# Side-chain chemistry at a nanobody interface with the YobV WYL domain

A surface that mixes lysine and arginine with aromatic rings poses a double problem: a binder must compensate for the water it strips from charged groups while fitting closely against nonpolar ones. The site examined here, on the WYL domain of the uncharacterized HTH-type transcriptional regulator YobV from Bacillus subtilis, presented such a surface beside a loop of small residues.

Target sequence: HTEDQKTLREKISAAIDRLLTISFTYTSASGETLLRETEPYTLVCKAGHWYLYAYCLVRNDFRFFKLNRMKDLAILHQTF

Starting nanobody (VHH) sequence: EVQLVESGGGVVQPGRSLRLSCAASGFTFSDYAMHWVRQAPGKGLEWIGNIEEFGNTDYNPSLKSLVTISRDDSTNTLYLQMNSLRAEDTAIYYCARDGEGGIGGGISSLDYWGKGTLVTVSS

Folding the sequences together gives this model.
Amino acid sequence: HTEDQKTLREKISAAIDRLLTISFTYTSASGETLLRETEPYTLVCKAGHWYLYAYCLVRNDFRFFKLNRMKDLAILHQTF
Amino acid sequence: EVQLVESGGGVVQPGRSLRLSCAASGFTFSDYAMHWVRQAPGKGLEWIGNIEEFGNTDYNPSLKSLVTISRDDSTNTLYLQMNSLRAEDTAIYYCARDGEGGIGGGISSLDYWGKGTLVTVSS
């Protein structure tokens, strides 16, 4: 709920501030679930939903990731 | 009242391209992810892909090389570009809005649907 997303945002914000890569399991719109390793840049809020703007190391491109589609977030302690 | 109206369907020859449009009204279009779904005769629904409110797209892997989804928030219009059409692409094509709390993705996250537009690929 709101507490769970607040914790997620705080972890992501810490990784952004420390220039650390993060990983998370992400469920795409097709329902397929893939592990993403990303270089996180900023959090944005739009229409009541939170998004992470990050460079996806799997896709080699920048993307907005919707936080409510993320699971198992981990800070990898690898600087970028 | 949320309304989604698809257009641009019709009969087209194999190998040709076609662009479908979906006119949206009754909601703030720019705040929603939008999807395309199709249903071939006698088959179930097949999710084609989506475009998120920030413009990121995701596609059904089996269709990824054949389709492109775009949006124009200034005209409240969603587009589906289809290339190299084949007979198996014959279907009714629906546009749909991603509903609040659409966790898990796919067709189950869609709250409002258009009535569809028929595309027939025939020699």
């Amino acid at each position: 709920h709101t507490e769970d997303q607040k914790t997620l945002r705080e972890k992501i914000s810490a990784a952004i501030d420390r220039l650390l890569t993060i990983s998370f399991t992400y469920t795409s719109a097709s329902g397929e679930t893939l592990l993403r390793e990303t270089e996180p840049y900023t959090l944005v809020c739009k229409a009541g939903h939170w998004y992470l703007y990050a460079y996806c190391l799997v896709r080699n491109d920048f993307r907005f990731f919707k936080l409510n589609r993320m699971k198992d977030l981990a800070i990898l302690h690898q600087t970028f | 009242e949320v309304q989604l109206v698809e257009s641009g369907g019709g009969v087209v020859q194999p190998g040709r391209s076609l662009r479908l449009s979906c006119a949206a009204s009754g909601f703030t279009f720019s705040d929603y992810a939008m999807h395309w779904v199709r249903q071939a005769p006698g088959k179930g629904l097949e999710w084609i892909g989506n475009i998120e409110e920030f413009g990121n797209t995701d596609y059904n892997p089996s269709l990824k090389s054949l389709v492109t989804i775009s949006r124009d928030d200034s005209t409240n219009t969603l587009y589906l570009q289809m290339n190299s059409l084949r007979a198996e692409d014959t279907a009714i094509y629906y546009c749909a809005r991603d509903g609040e709390g659409g966790i898990g993705g796919g067709i189950s996250s869609l709250d409002y649907w258009g009535k569809g537009t028929l595309v027939t690929v025939s020699s």

All structures were computed, and every statement about binding is a prediction drawn from them, not a measurement. Residues are numbered sequentially along each chain, without an antibody numbering scheme. Each mutant was made from, and compared with, the working design, meaning the highest-ranked sequence at that point.

## CDR2 beside target Arg63

The CDR2 mutant N56V probably ranked lower than the starting design and was set aside. Asn56 had rested against target Arg63, whereas the valine mutant could not be placed reliably. A branched, nonpolar side chain may suit this polar spot poorly.

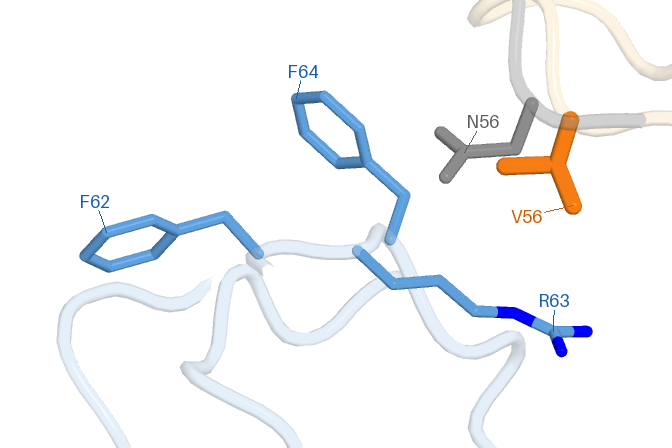
N56V near target Phe62, Arg63 and Phe64, with the old side chain gray, the new one orange and target residues blue. In every panel, a dashed line is a polar contact in that particular model; some don't hold up in repeat predictions, and the text doesn't count them.

N56D, at the same position, ranked higher and became the working design. Aspartate kept the contact with target Arg63 and added a hydrogen bond to the backbone of target Phe64. Elsewhere, binder Glu53 gained a salt bridge to target Lys66, and binder Lys64 no longer lay near the like charge of target Arg59. A negative charge with no added bulk plausibly suited these basic surroundings.

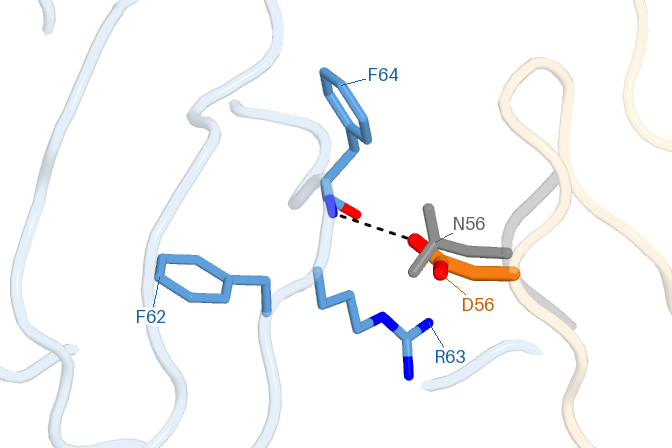
N56D with target Phe62, Arg63 and Phe64.

## CDR3 at the target's Ala29 loop

With G104E in CDR3, predicted affinity was essentially unchanged, and the mutation was not kept. Like glycine, glutamate only grazed target Thr27, Ser28 and Gly31. New contacts elsewhere, including a salt bridge from binder Glu100 to target Lys66, brought no net advantage.

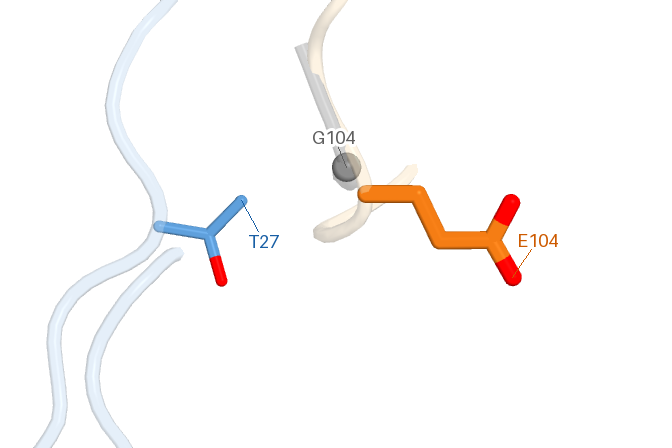
G104E beside target Thr27.

The nearby mutation G106T ranked about level with the working design, which was retained. The backbone hydrogen bond from Gly106 to target Ala29 gave way to a glancing contact, and binder Asp98 lost its salt bridge to target Arg69. New bridges from binder Glu52 and Asp56 to target Lys66 and Arg63, respectively, may have compensated.

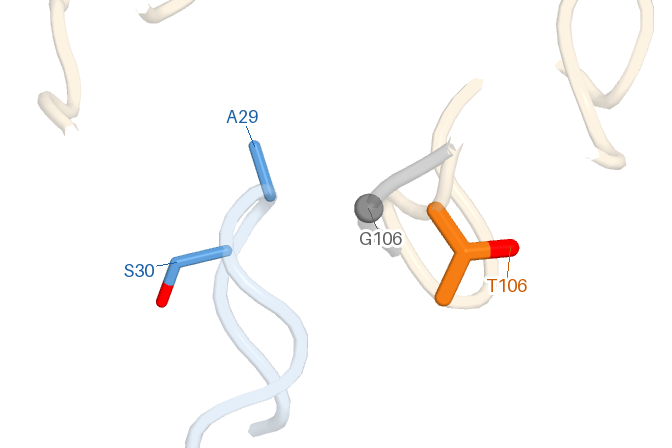
G106T with target Ala29 and Ser30.

## CDR2 at the aromatic patch

The CDR2 mutant E53D was predicted to bind far worse. Glu53 had lain against target Tyr51, hydrogen-bonded to it and paired with target Lys66; the mutant yielded no dependable binding pose. Because aspartate keeps the charge but is one methylene shorter, reach appeared to matter.

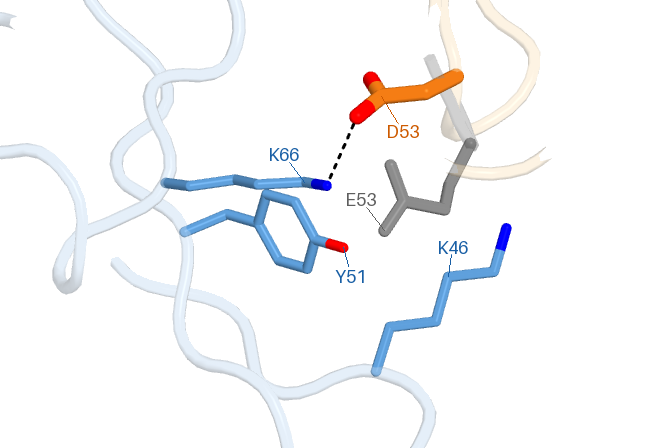
E53D with target Lys46, Tyr51 and Lys66.

F54W, one residue along, ranked far lower. Phe54 had nestled among target Lys46, Tyr51 and Phe64. The larger indole may not have fitted this space, although the mutant's placement was too uncertain to show a clash.

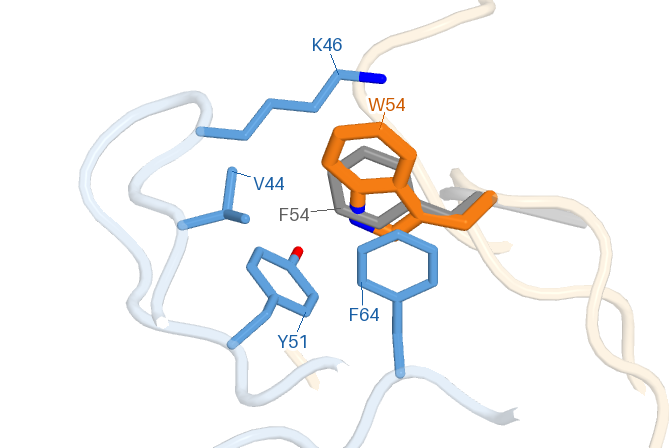
F54W among target Val44, Lys46, Tyr51 and Phe64.

## The CDR loops across the basic face and its rim

Combining D56N in CDR2 with E100G and I103G in CDR3 lowered predicted affinity. The restored Asn56 kept both of aspartate's contacts, so the hydrogen bond to target Phe64 did not require a charge. Position 100 exchanged its packing and hydrogen bond with target His49 for a backbone hydrogen bond to target Lys66, while position 103 remained peripheral. Removing two acids near a basic surface may have been costly, but no mutation was isolated.

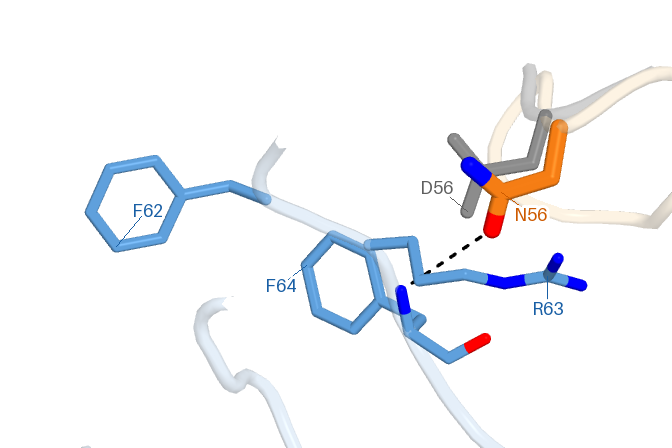
D56N with target Phe62, Arg63 and Phe64.

The single mutant D56E was predicted to bind worse. Glutamate still reached the backbone of target Phe64 but no longer lay against target Arg63. Salt bridges from binder Asp58 to target Arg63 and from binder Asp98 to target Arg69 also disappeared. Together, the variants suggested that position 56 favored a side chain both short and acidic.

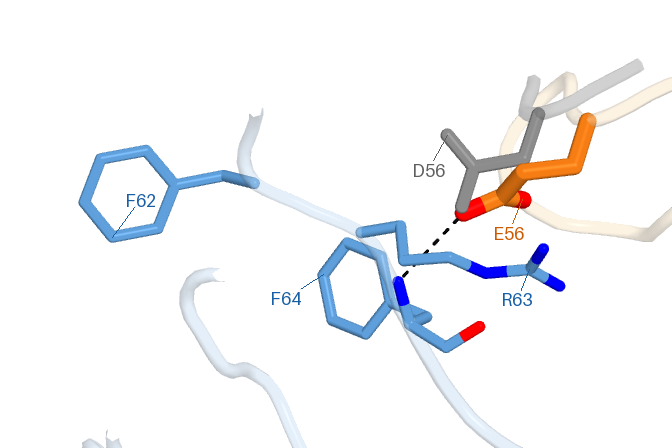
D56E beside target Phe62, Arg63 and Phe64.

N50Y, at the start of CDR2, ranked lower. Tyrosine extended asparagine's contact with target Ala29 to target Ser30, but binder framework residue Trp47 lost its own contact with that alanine. Binder Asp58 also lost its bridge to target Arg63 and approached the like charge of target Glu32. The ring's extra packing seemed to come at its neighbors' expense.

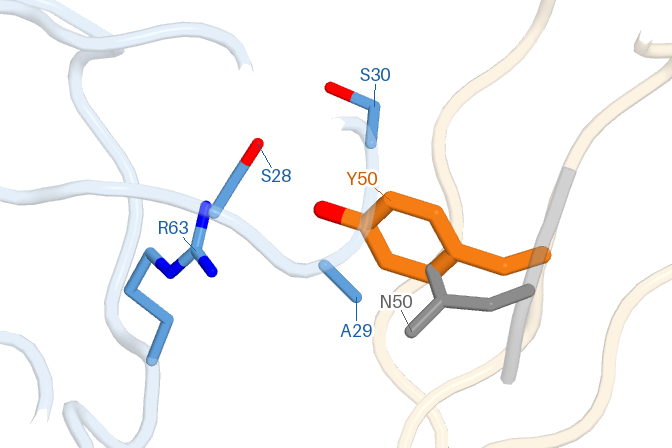
N50Y with target Ser28, Ala29, Ser30 and Arg63.

For E52Q in CDR2 together with G102L and G104D in CDR3, predicted affinity was far lower. No trustworthy complex emerged. Glu52 had formed salt bridges with target Arg63 and Arg69, which a neutral amide cannot do, whereas both glycines had only brushed the target. Lost charge, reduced loop flexibility or both could have been responsible.

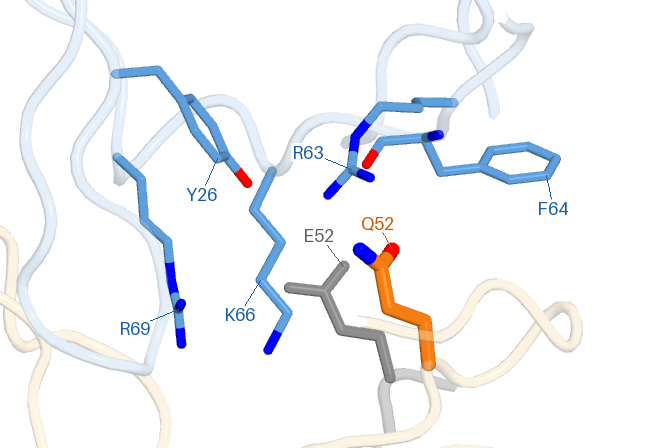
E52Q with target Arg63, Phe64, Lys66 and Arg69.

A mutant carrying N50M in CDR2 and G105Q and G106Q in CDR3 ranked lower. Methionine preserved the contact with target Ala29, and the backbone hydrogen bond to that alanine passed from binder position 106 to 105. Binder Glu53 gained contacts with target Lys46 and His49 but ceased to pack against target Tyr51, while target Arg63 switched its salt bridge from binder Asp58 to Asp56. These exchanges pointed to no single cause.

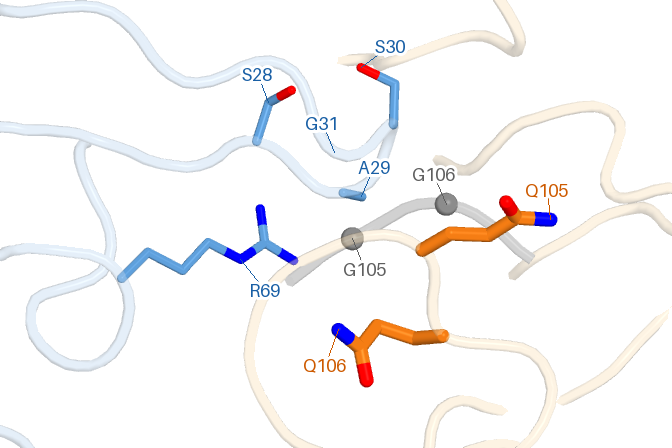
G105Q and G106Q near target Ser28, Ala29, Ser30, Gly31 and Arg69.

The combination of D31W, E52Y and E100V, one in each CDR, was predicted to bind far worse. Asp31 had touched target Ala47, Glu52 had paired with target Arg63 and Arg69, and Glu100 had engaged target His49. The mutant's pose was unresolved, but replacing three acids with uncharged, more hydrophobic residues probably eroded charge complementarity. The working design still carried only N56D.

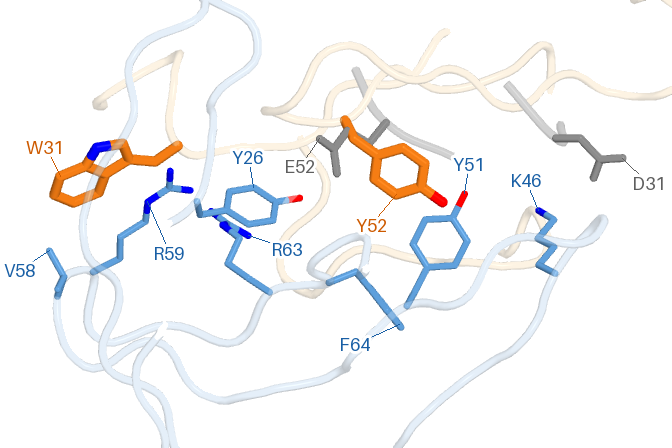
E52Y and D31W with target residues including Lys46, Tyr51, Arg63 and Phe64.

## CDR3 near target Lys66 and Arg69

D98E in CDR3 was predicted to bind better and joined N56D in the working design. Asp98 had formed a salt bridge with target Arg69, whereas Glu98 paired with both Arg69 and Lys66 of the target. The extra methylene apparently brought the same charge within reach of another partner.

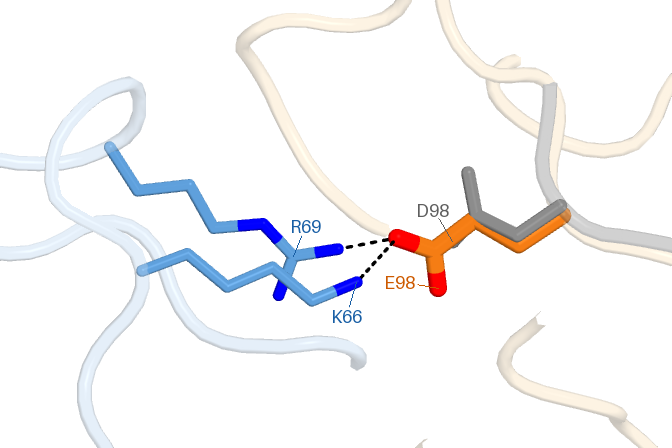
D98E with target Lys66 and Arg69.

H35V in CDR1, combined with G102S and G105Q in CDR3, ranked higher, and all three were carried forward. Position 35 gave up a faint contact with target Ala29, which Gln105 only skimmed. Ser102, replacing a glycine that had grazed target Asn68, made a backbone hydrogen bond to target Arg69. Binder Gly101 gained a backbone hydrogen bond to target Asn68, and binder Glu100 re-engaged target His49. CDR3 may have settled more favorably, though the credit could not be divided among the mutations.

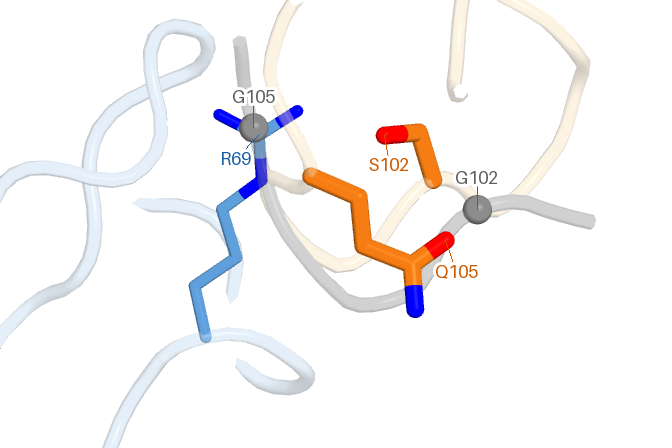
G105Q and G102S near target Arg69, with the previous binder superimposed on the mutant's pose.

## The aromatic patch and the base of CDR3

E53D, repeated in this updated background, ranked far lower and was discarded. This time the complex could be modeled: Asp53 kept the contacts with target Tyr51 but paired with target Lys46 instead of Lys66. Binder Glu52 also lost its bridge to target Lys66, and binder Glu100 its packing against target His49. The shorter acid thus appeared to unsettle a wider network despite finding a new partner.

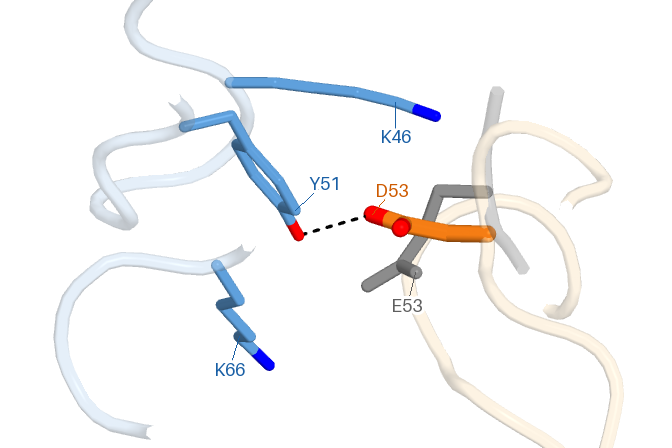
E53D among target Lys46, Tyr51 and Lys66.

With S109G, near the end of CDR3, predicted affinity was higher, and the mutation was retained. Neither serine nor glycine contacted the target consistently, so direct contacts did not explain the result. Binder Glu52 gained a salt bridge to target Arg69, perhaps because greater backbone freedom let the loops adjust.

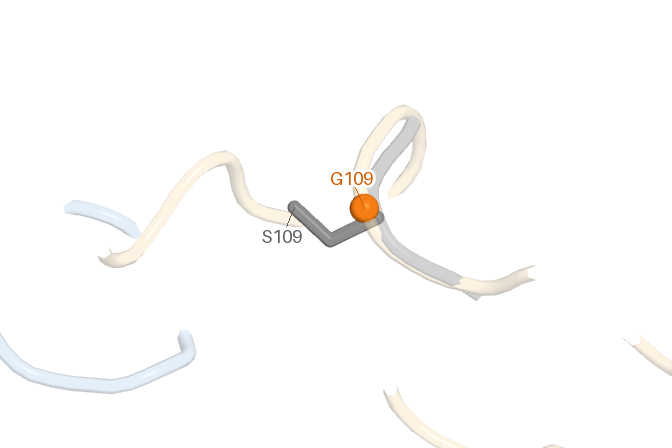
S109G, with no target residue near enough to be drawn.

## The interface as a whole

The best design overall carried H35V, N56D, D98E, G102S, G105Q and S109G. It ranked far higher than the starting nanobody, and its interface was predicted with confidence.

Final sequence: EVQLVESGGGVVQPGRSLRLSCAASGFTFSDYAMVWVRQAPGKGLEWIGNIEEFGDTDYNPSLKSLVTISRDDSTNTLYLQMNSLRAEDTAIYYCAREGEGSIGQGISGLDYWGKGTLVTVSS

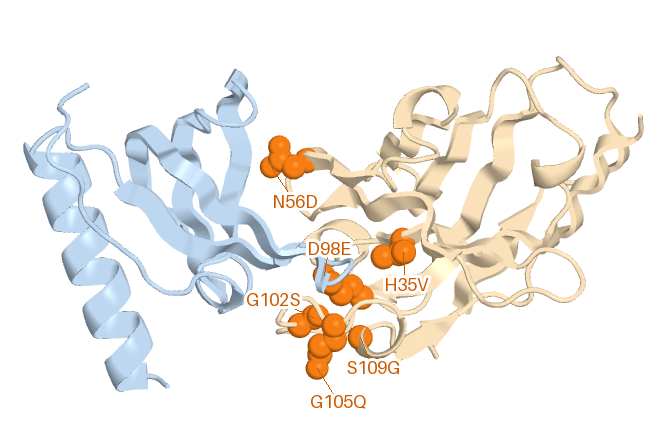
The final complex, with the target pale blue, the binder pale orange and side chains that differ from the start as orange spheres.

The predictions favored acids of well-matched length around a snug aromatic contact. On the binder, this meant glutamate at 52 and 98 for target Lys66 and Arg69, glutamate at 53 for target Tyr51 and Lys66, and the shorter aspartate at 56 beside target Arg63. Phenylalanine at 54 suited the patch formed by target Lys46, Tyr51 and Phe64. Binder Asp58 paired with target Arg59 and Arg63, binder Glu100 met target His49, and binder Trp47 and Asn50 covered target Ala29. CDR3 added backbone hydrogen bonds, with glycine preferred over serine at 109.

The predictions disfavored shortening binder Glu53, lengthening Asp56, placing tryptophan at 54 or tyrosine at 50, and probably valine at 56. Removing interface acids also looked unfavorable, although that evidence came only from combined mutations.